The target is a DUF6922 domain-containing protein from Bacteroidota.

Target sequence: MEKNKIWFIHRILEYGLLRDWVFILKKYGIDEIAQIAINLKDLDKKTISLISVLSGVPKENFLCYNTEASNQKHWNLKKVNE

Its binding site spans helices and neighbouring loops, mixing aromatic and charged side chains. The binder is an antibody Fv.

Starting design: VH: EVQLVQSGAEVKKPGASVKVSCKASGYTVTDRTMYWVRQAPGQGLEWIGEIIPSYDITNFNEKFKSRATLTVDTSTSTAYLELSSLRSEDTAVYYCARDPRESYWGQGTLVTVSS VL: DIQMTQSPSSLSASVGDRVTITCKASQNVMSLLAWFQQKPGKAPKGLIRSASTLESGVPSRFSGSGSGTDFTLTISSLQPEDFATYYCQQVFSPSSTFGQGTKVEIK

Co-folded model of the target and the binder:
């Protein structure tokens, strides 16, 4: 049961179009989708960003995001130009 | 460059087992789902099963569930299909394929089962 | 198991023709359908994923459409290298299945 849900959410995140995403969002909710997505290794950056925004889970918690984690500390995007 | 290179042709007798290898290069083998397909002479494609390393999930066509085993060896970047209790109708070309996003296929491995 | 039925089983067409191949699923598979091309003696090659998304390096004359149970692969202008057998595959179920194939012959 739990493995079938993990498998299906994973499949939709890999293969689904926007309407398929709407289906799993309604059925499972963003929190459960995010909990599964953080452990996936094959998500693109767009997908990670979208789930991060919707769930509030930081991008840094996603396995796919931190392949080159050492670069993050030197590329702070915050500029003091406000 | 992503490549899937399979082991060479096999000739087996009925009742034996075969283990087909699929060596992956150009990516980390545990980062993607891999599935296996076979094609008997003159026939279409038949899905055997898949292995999803991220969650240690395997799924099988019910026809093969009792005789097929899928494994991945991360130290050699190699996936394996093992099929036991072979019969003449298992004679086919066996393919590994990577899922998803971009489809990559091995070159195929002919397994011949004859007495 | 979800059965995938392709039509036609074979066809003959001329270079430049528009070719349409259909794939019907026995139940709703959403958009989780792929199309493959296979030439004799070769491994299959992916063409379309997610019903309508062209795979990298596939010529733009190939397109896919549909969702649910009815899917179509279209070749807008058949070329000599498009002689092959084409398969659809549903990836909606944990037990994936292929259609029986459509052989395209060029005259």
């Amino acid at each position: 049961m739990e493995k079938n849900k993990i498998w299906f959410i994973h499949r939709i995140l890999e293969y689904g179009l926007l309407r398929d995403w709407v289906f799993i969002l309604k059925k499972y909710g963003i929190d459960e989708i995010a909990q599964i997505a953080i452990n996936l290794k094959d998500l693109d950056k767009k997908t990670i960003s979208l789930i991060s925004v919707l769930s509030g889970v930081p991008k840094e918690n996603f396995l796919c995001y931190n392949t080159e984690a050492s670069n993050q500390k030197h590329w702070n995007l915050k500029k003091v130009n406000e | 460059e992503v490549q899937l290179v399979q082991s060479g042709a096999e000739v087996k007798k009925p009742g034996a087992s075969v283990k087909v290898s699929c060596k992956a290069s150009g990516y980390t083998v545990t980062d993607r789902t891999m599935y296996w397909v076979r094609q008997a002479p003159g026939q279409g494609l038949e899905w055997i099963g898949e292995i999803i390393p991220s969650y240690d999930i395997t799924n099988f066509n019910e026809k093969f569930k009792s005789r097929a085993t899928l494994t991945v060896d991360t130290s050699t970047s190699t996936a394996y299909l093992e099929l036991s209790s072979l019969r003449s109708e298992d004679t086919a070309v066996y393919y590994c394929a990577r899922d998803p996003r971009e489809s990559y296929w091995g070159q195929g491995t002919l397994v011949t089962v004859s007495s | 198991d979800i059965q995938m039925t392709q039509s036609p089983s074979s066809l003959s067409a001329s270079v430049g023709d528009r070719v349409t191949i259909t794939c019907k699923a026995s139940q709703n598979v959403m958009s989780l359908l792929a199309w493959f091309q296979q030439k004799p003696g070769k491994a299959p090659k992916g063409l379309i994923r997610s019903a309508s998304t062209l795979e990298s390096g596939v010529p733009s004359r190939f397109s896919g459409s549909g969702s649910g149970t009815d899917f179509t692969l279209t070749i807008s202008s058949l070329q000599p290298e498009d002689f092959a057998t084409y398969y659809c595959q549903q990836v909606f179920s944990p037990s994936s299945t292929f259609g029986q194939g459509t052989k395209v012959e060029i005259k």

Binder residues are marked HC (heavy chain) or LC (light chain), and unmarked residues belong to the target. Numbering is sequential along each chain. All structures and effects on binding here are computed, not measured. Each step alters the current lead, initially the starting design.

## Step 1: HC 59 and LC 49

Problem: Is HC N59F + LC R49W harmful or helpful to the complex?

Solution: Harmful, by prediction. HC F59 lies against K3, N4 and W7, and framework residue LC W49 against Y15, where the old side chains only grazed the target. However, HC I57 shifts from W7 to I6 and LC S50 leaves L17, so the added bulk may unsettle its neighbours.

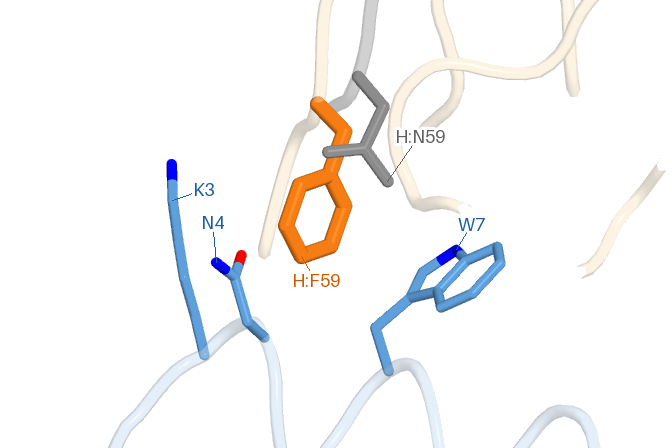
HC N59F with K3, N4 and W7, showing the old side chain in gray, the new in orange and target residues in blue. Only one of the repeated predictions is pictured each time, with dashes for its possible hydrogen bonds; some don't hold up in repeat predictions, and the text doesn't count them.

## Step 2: HC 50 and LC 91

Problem: Does HC E50Y + LC V91W make a better binder?

Solution: No, a far worse one is predicted, with no reliable placement on the target. HC E50 had a salt bridge to R11 and a hydrogen bond to W7, while LC V91 also held R11. Losing the charge and crowding this arginine with rings are both plausible causes.

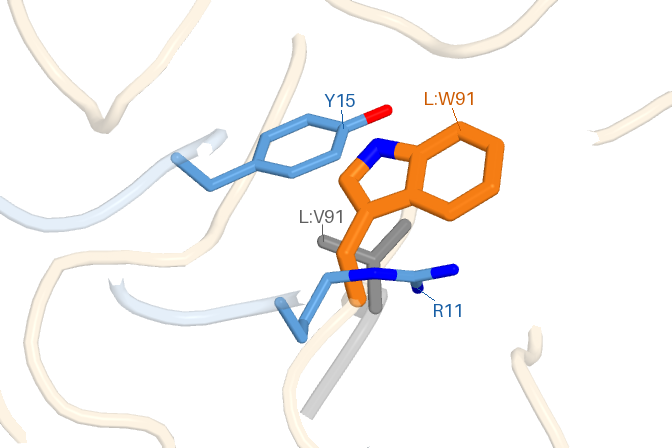
LC V91W overlaid on the earlier pose, with R11 and Y15.

## Step 3: HC 59 and LC 93

Problem: Consider HC N59L + LC S93M. Does it raise, lower or preserve binding?

Solution: It sharply lowers predicted binding. HC L59 meets K3 and W7, while LC M93, like the serine, only skims W7. HC I57 again leaves W7, and LC V91 loses its backbone hydrogen bond to R11, which may explain part of the drop.

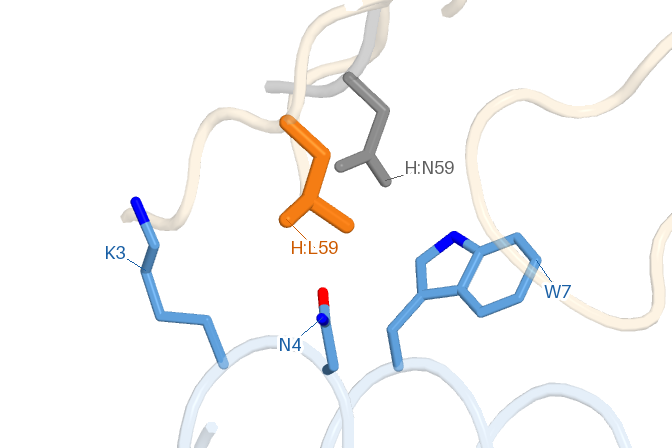
HC N59L with K3, N4 and W7.

## Step 4: HC 31 and HC 100

Problem: Is HC D31S + HC P100I harmful or helpful?

Solution: Neither; it is modelled as roughly neutral and is not kept. HC S31 gives up the aspartate's contact with K41, and HC I100 retains the proline's contact with Y15 but not E14. Those two lost contacts seem dispensable here.

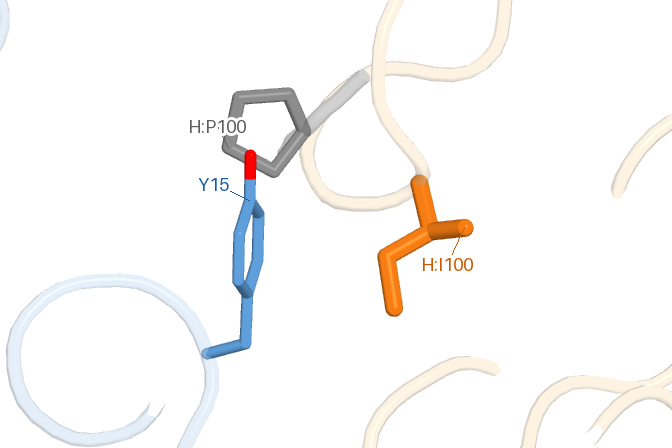
HC P100I with Y15, the old binder overlaid on the new pose.

## Step 5: HC 50 and LC 49

Problem: Does HC E50D + LC R49K improve the binder?

Solution: No, the prediction is worse. Both charges are conserved, yet HC D50 loses the bonds to R11 and W7, probably because aspartate is one carbon too short. LC K49 loses a faint contact with Y15, and HC I52 comes off W7.

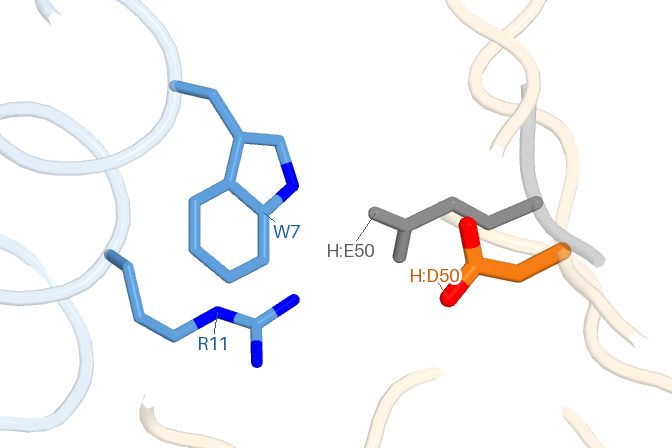
HC E50D with W7 and R11.

## Step 6: LC 30 and LC 50

Problem: Consider LC M30G + LC S50T. Does binding rise, fall or hold?

Solution: Predicted binding rises, and this becomes the current lead. Glycine gives up the methionine's packing against I12, D20 and F23, but LC L32 now reaches R11 and D20, and LC F92 reaches F23. LC T50 keeps the hydrogen bond to the Y15 backbone and, with one more methyl group, adds G16. Trimming CDR-L1 may let its neighbours settle closer.

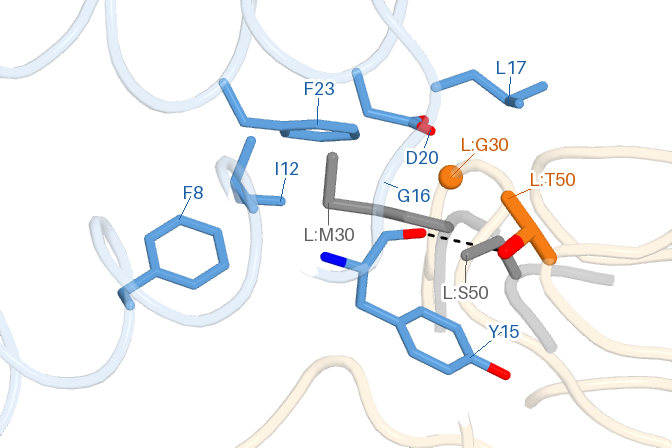
LC M30G + LC S50T with I12, Y15, G16, L17, D20 and F23.

## Step 7: HC 57 and HC 101

Problem: Is HC I57V + HC R101A harmful or helpful?

Solution: Very harmful in the model. The shorter HC V57 loses the isoleucine's hold on K3 and W7. HC A101 gains Y15, but replaces an arginine that brushed D42. Lost packing and lost positive charge near an acidic patch could both matter.

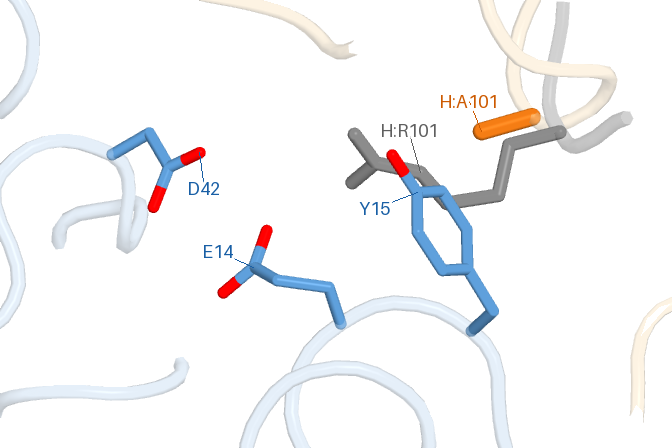
HC R101A with E14, Y15 and D42.

## Step 8: HC 52 and HC 59

Problem: Does HC I52W + HC N59V make a better binder?

Solution: No, it is predicted to be much worse, and its position on the target is uncertain. HC I52 rested on W7 and HC N59 grazed it. A tryptophan may not fit this part of CDR-H2, though the valine could also contribute.

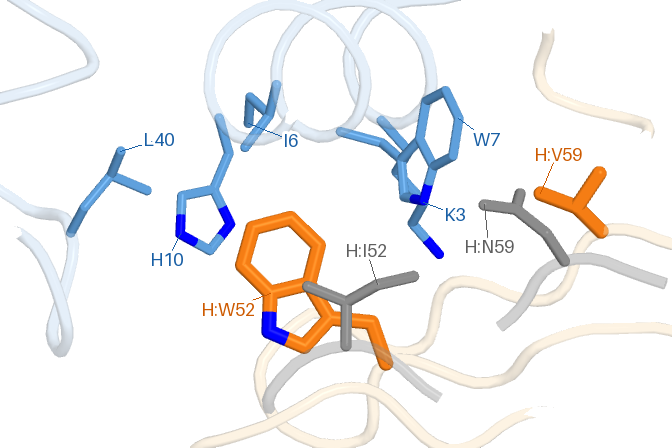
HC I52W + HC N59V with K3, I6, W7, H10 and L40.

## Step 9: HC 102 and HC 103

Problem: Consider HC E102R + HC S103P. Does it raise, lower or preserve binding?

Solution: It raises computed binding, and both swaps carry forward. Neither position steadily touches the target before or after, and the only gain is LC R49 against Y15. The contacts explain little, but proline may stiffen CDR-H3, or the charge reversal may suit the acidic site.

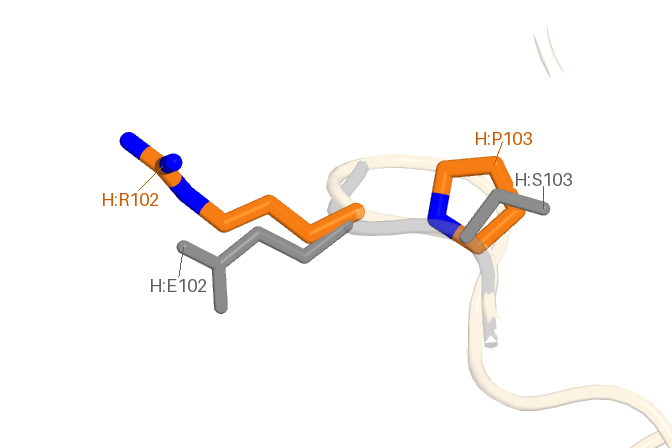
HC E102R + HC S103P, with no target residue near enough to draw.

## Step 10: LC 32 and LC 94

Problem: Is LC L32I + LC P94L harmful or helpful?

Solution: The modelled effect is harmful. LC L94 adds N4 to the proline's W7 contact, but LC I32 drops G16, and LC S31 loses a hydrogen bond to D20. Branching nearer the backbone may distort CDR-L1, and removing proline may loosen CDR-L3.

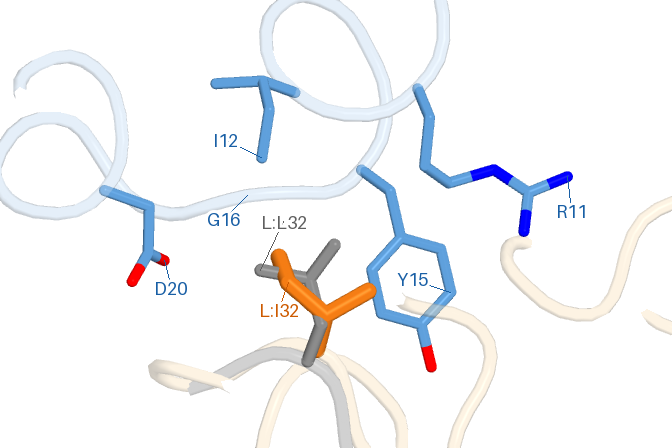
LC L32I with R11, I12, Y15, G16 and D20.

## Step 11: HC 57 and LC 50

Problem: Does HC I57L + LC T50S improve the binder?

Solution: No, weaker binding is expected. HC L57 trades I6 for K3 and W7, while LC S50 loses G16 and one of two hydrogen bonds to Y15. HC Y55 also loses its bond to the K41 backbone. This fits a preference for LC T50 without isolating it.

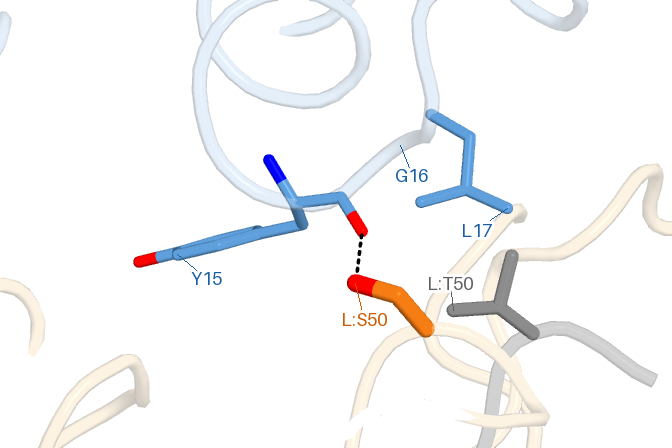
LC T50S with Y15, G16 and L17.

## Step 12: LC 31 and LC 33

Problem: Consider LC S31R + LC L33R. Does binding rise, fall or hold?

Solution: Predicted binding falls steeply, and no dependable complex emerges. Little LC S31 sat against L17 and hydrogen-bonded to D20, where arginine may be too long despite its complementary charge. LC L33 hardly met Y15 and typically points into the antibody core, a poor place for a charge.

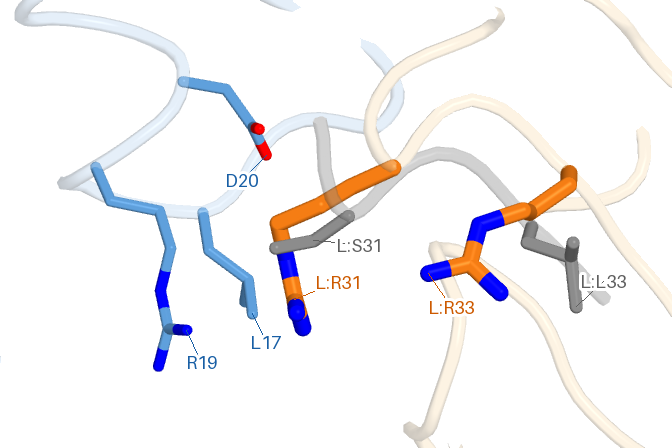
LC S31R + LC L33R with L17, R19 and D20.

## Step 13: HC 56 and LC 91

Problem: Is HC D56A + LC V91L harmful or helpful?

Solution: Neither, by prediction, so the current lead stays. HC A56 gains a backbone hydrogen bond to K3, and LC L91 keeps the one to R11 but leaves Y15. New salt bridges, HC R32 to E14 and HC R101 to D44, may offset LC T50 losing G16 and its bonds to Y15.

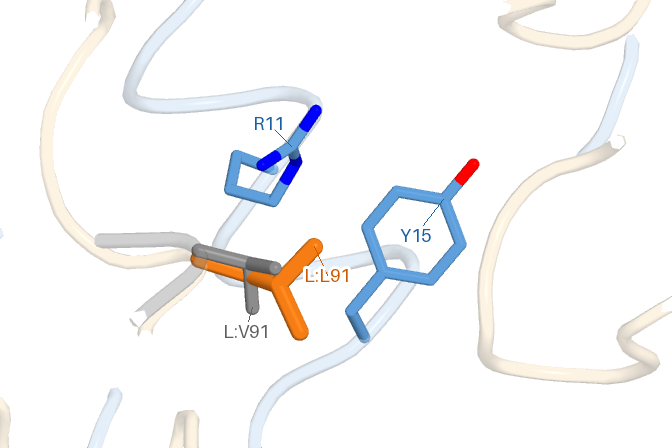
LC V91L with R11 and Y15.

## Step 14: HC 52 and HC 99

Problem: Does HC I52L + HC D99Q make a better binder?

Solution: Yes, in the model, and it becomes the current lead. HC L52 grazes H10 but no longer W7, and HC 99 has no stable contact either way. The benefit seems indirect: HC Y35 hydrogen-bonds to R11, HC P100 presses against R11, and HC E50 against W7. These apparently outweigh losses that include the HC R101 salt bridge to E14 and one LC T50 bond to Y15.

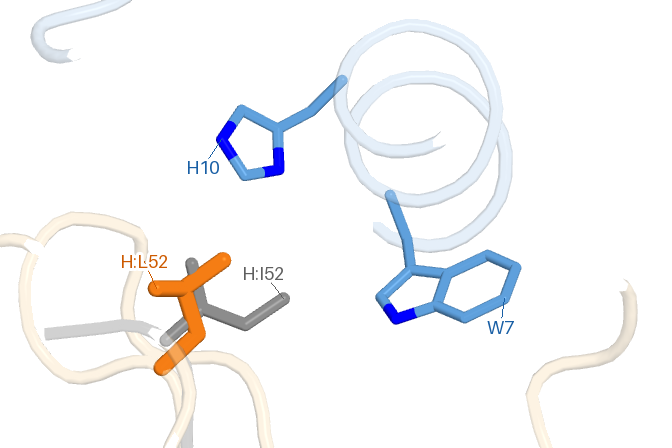
HC I52L with W7 and H10.

## Step 15: HC 101 and LC 30

Problem: Consider HC R101N + LC G30H. Does it raise, lower or preserve binding?

Solution: It lowers expected binding. HC N101 hydrogen-bonds to E14 but cannot replace the arginine's salt bridge to D44. LC H30 settles on F23, which glycine only skimmed, while LC N28 loses that contact. The pair seems to surrender a charge interaction for little added packing.

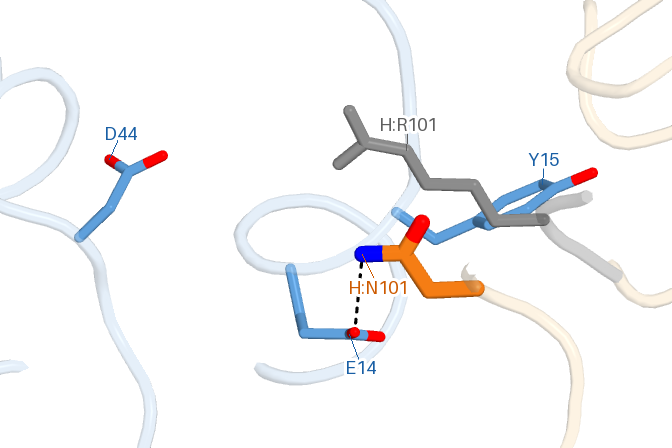
HC R101N with E14, Y15 and D44.

## Step 16: HC 59 and HC 100

Problem: Is HC N59H + HC P100I harmful or helpful?

Solution: Harmful, as computed. HC H59 bonds to N4 and leans on W7, but HC I100 loses the proline's close fit against R11 and Y15, and HC Y35 releases R11. HC P100I was tolerated in step 4, so either the histidine is costly or the proline matters more now that it meets R11.

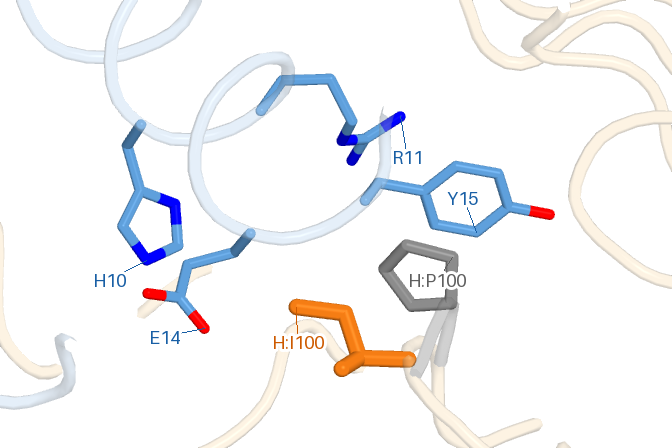
HC P100I with H10, R11, E14 and Y15.

## What the target wants

The best design comes from step 14 and is predicted to bind far better than the start. It carries HC I52L + HC D99Q + HC E102R + HC S103P + LC M30G + LC S50T.

Final design: VH: EVQLVQSGAEVKKPGASVKVSCKASGYTVTDRTMYWVRQAPGQGLEWIGEILPSYDITNFNEKFKSRATLTVDTSTSTAYLELSSLRSEDTAVYYCARQPRRPYWGQGTLVTVSS VL: DIQMTQSPSSLSASVGDRVTITCKASQNVGSLLAWFQQKPGKAPKGLIRTASTLESGVPSRFSGSGSGTDFTLTISSLQPEDFATYYCQQVFSPSSTFGQGTKVEIK

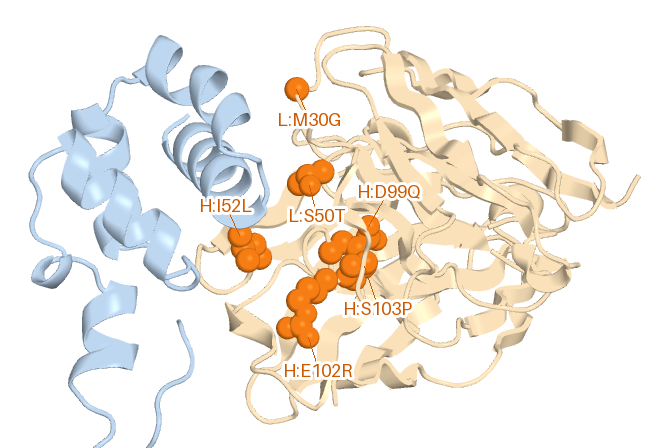
The final complex, with the target pale blue, the binder pale orange and changed side chains as orange spheres.

The predictions favor enclosing R11 and Y15. That calls for a long acidic side chain at HC E50, a hydroxyl at HC Y35, and compact nonpolar residues at HC P100, LC L32 and LC V91. On one flank, hydrophobic HC I57 and LC P94 cover W7, aromatic HC Y55 lies against H10 and L40, and positive HC R101 pairs with D44. On the other, small hydroxyl-bearing LC S31 and LC T50 meet D20 and Y15 respectively, while LC F92 covers F8 and F23 with glycine at LC 30.

Because the swaps come in pairs, individual credit remains an inference. Still, the predictions argue against shortening HC E50, removing the charge of HC R101, crowding HC 52 or LC 91 with tryptophan, and putting arginines at LC 31 and LC 33. Every pair that replaces HC N59 also fares worse, even when it adds contacts. Predicted gains tend to come with a better fit for neighbouring residues, even when the swapped ones scarcely reach the target.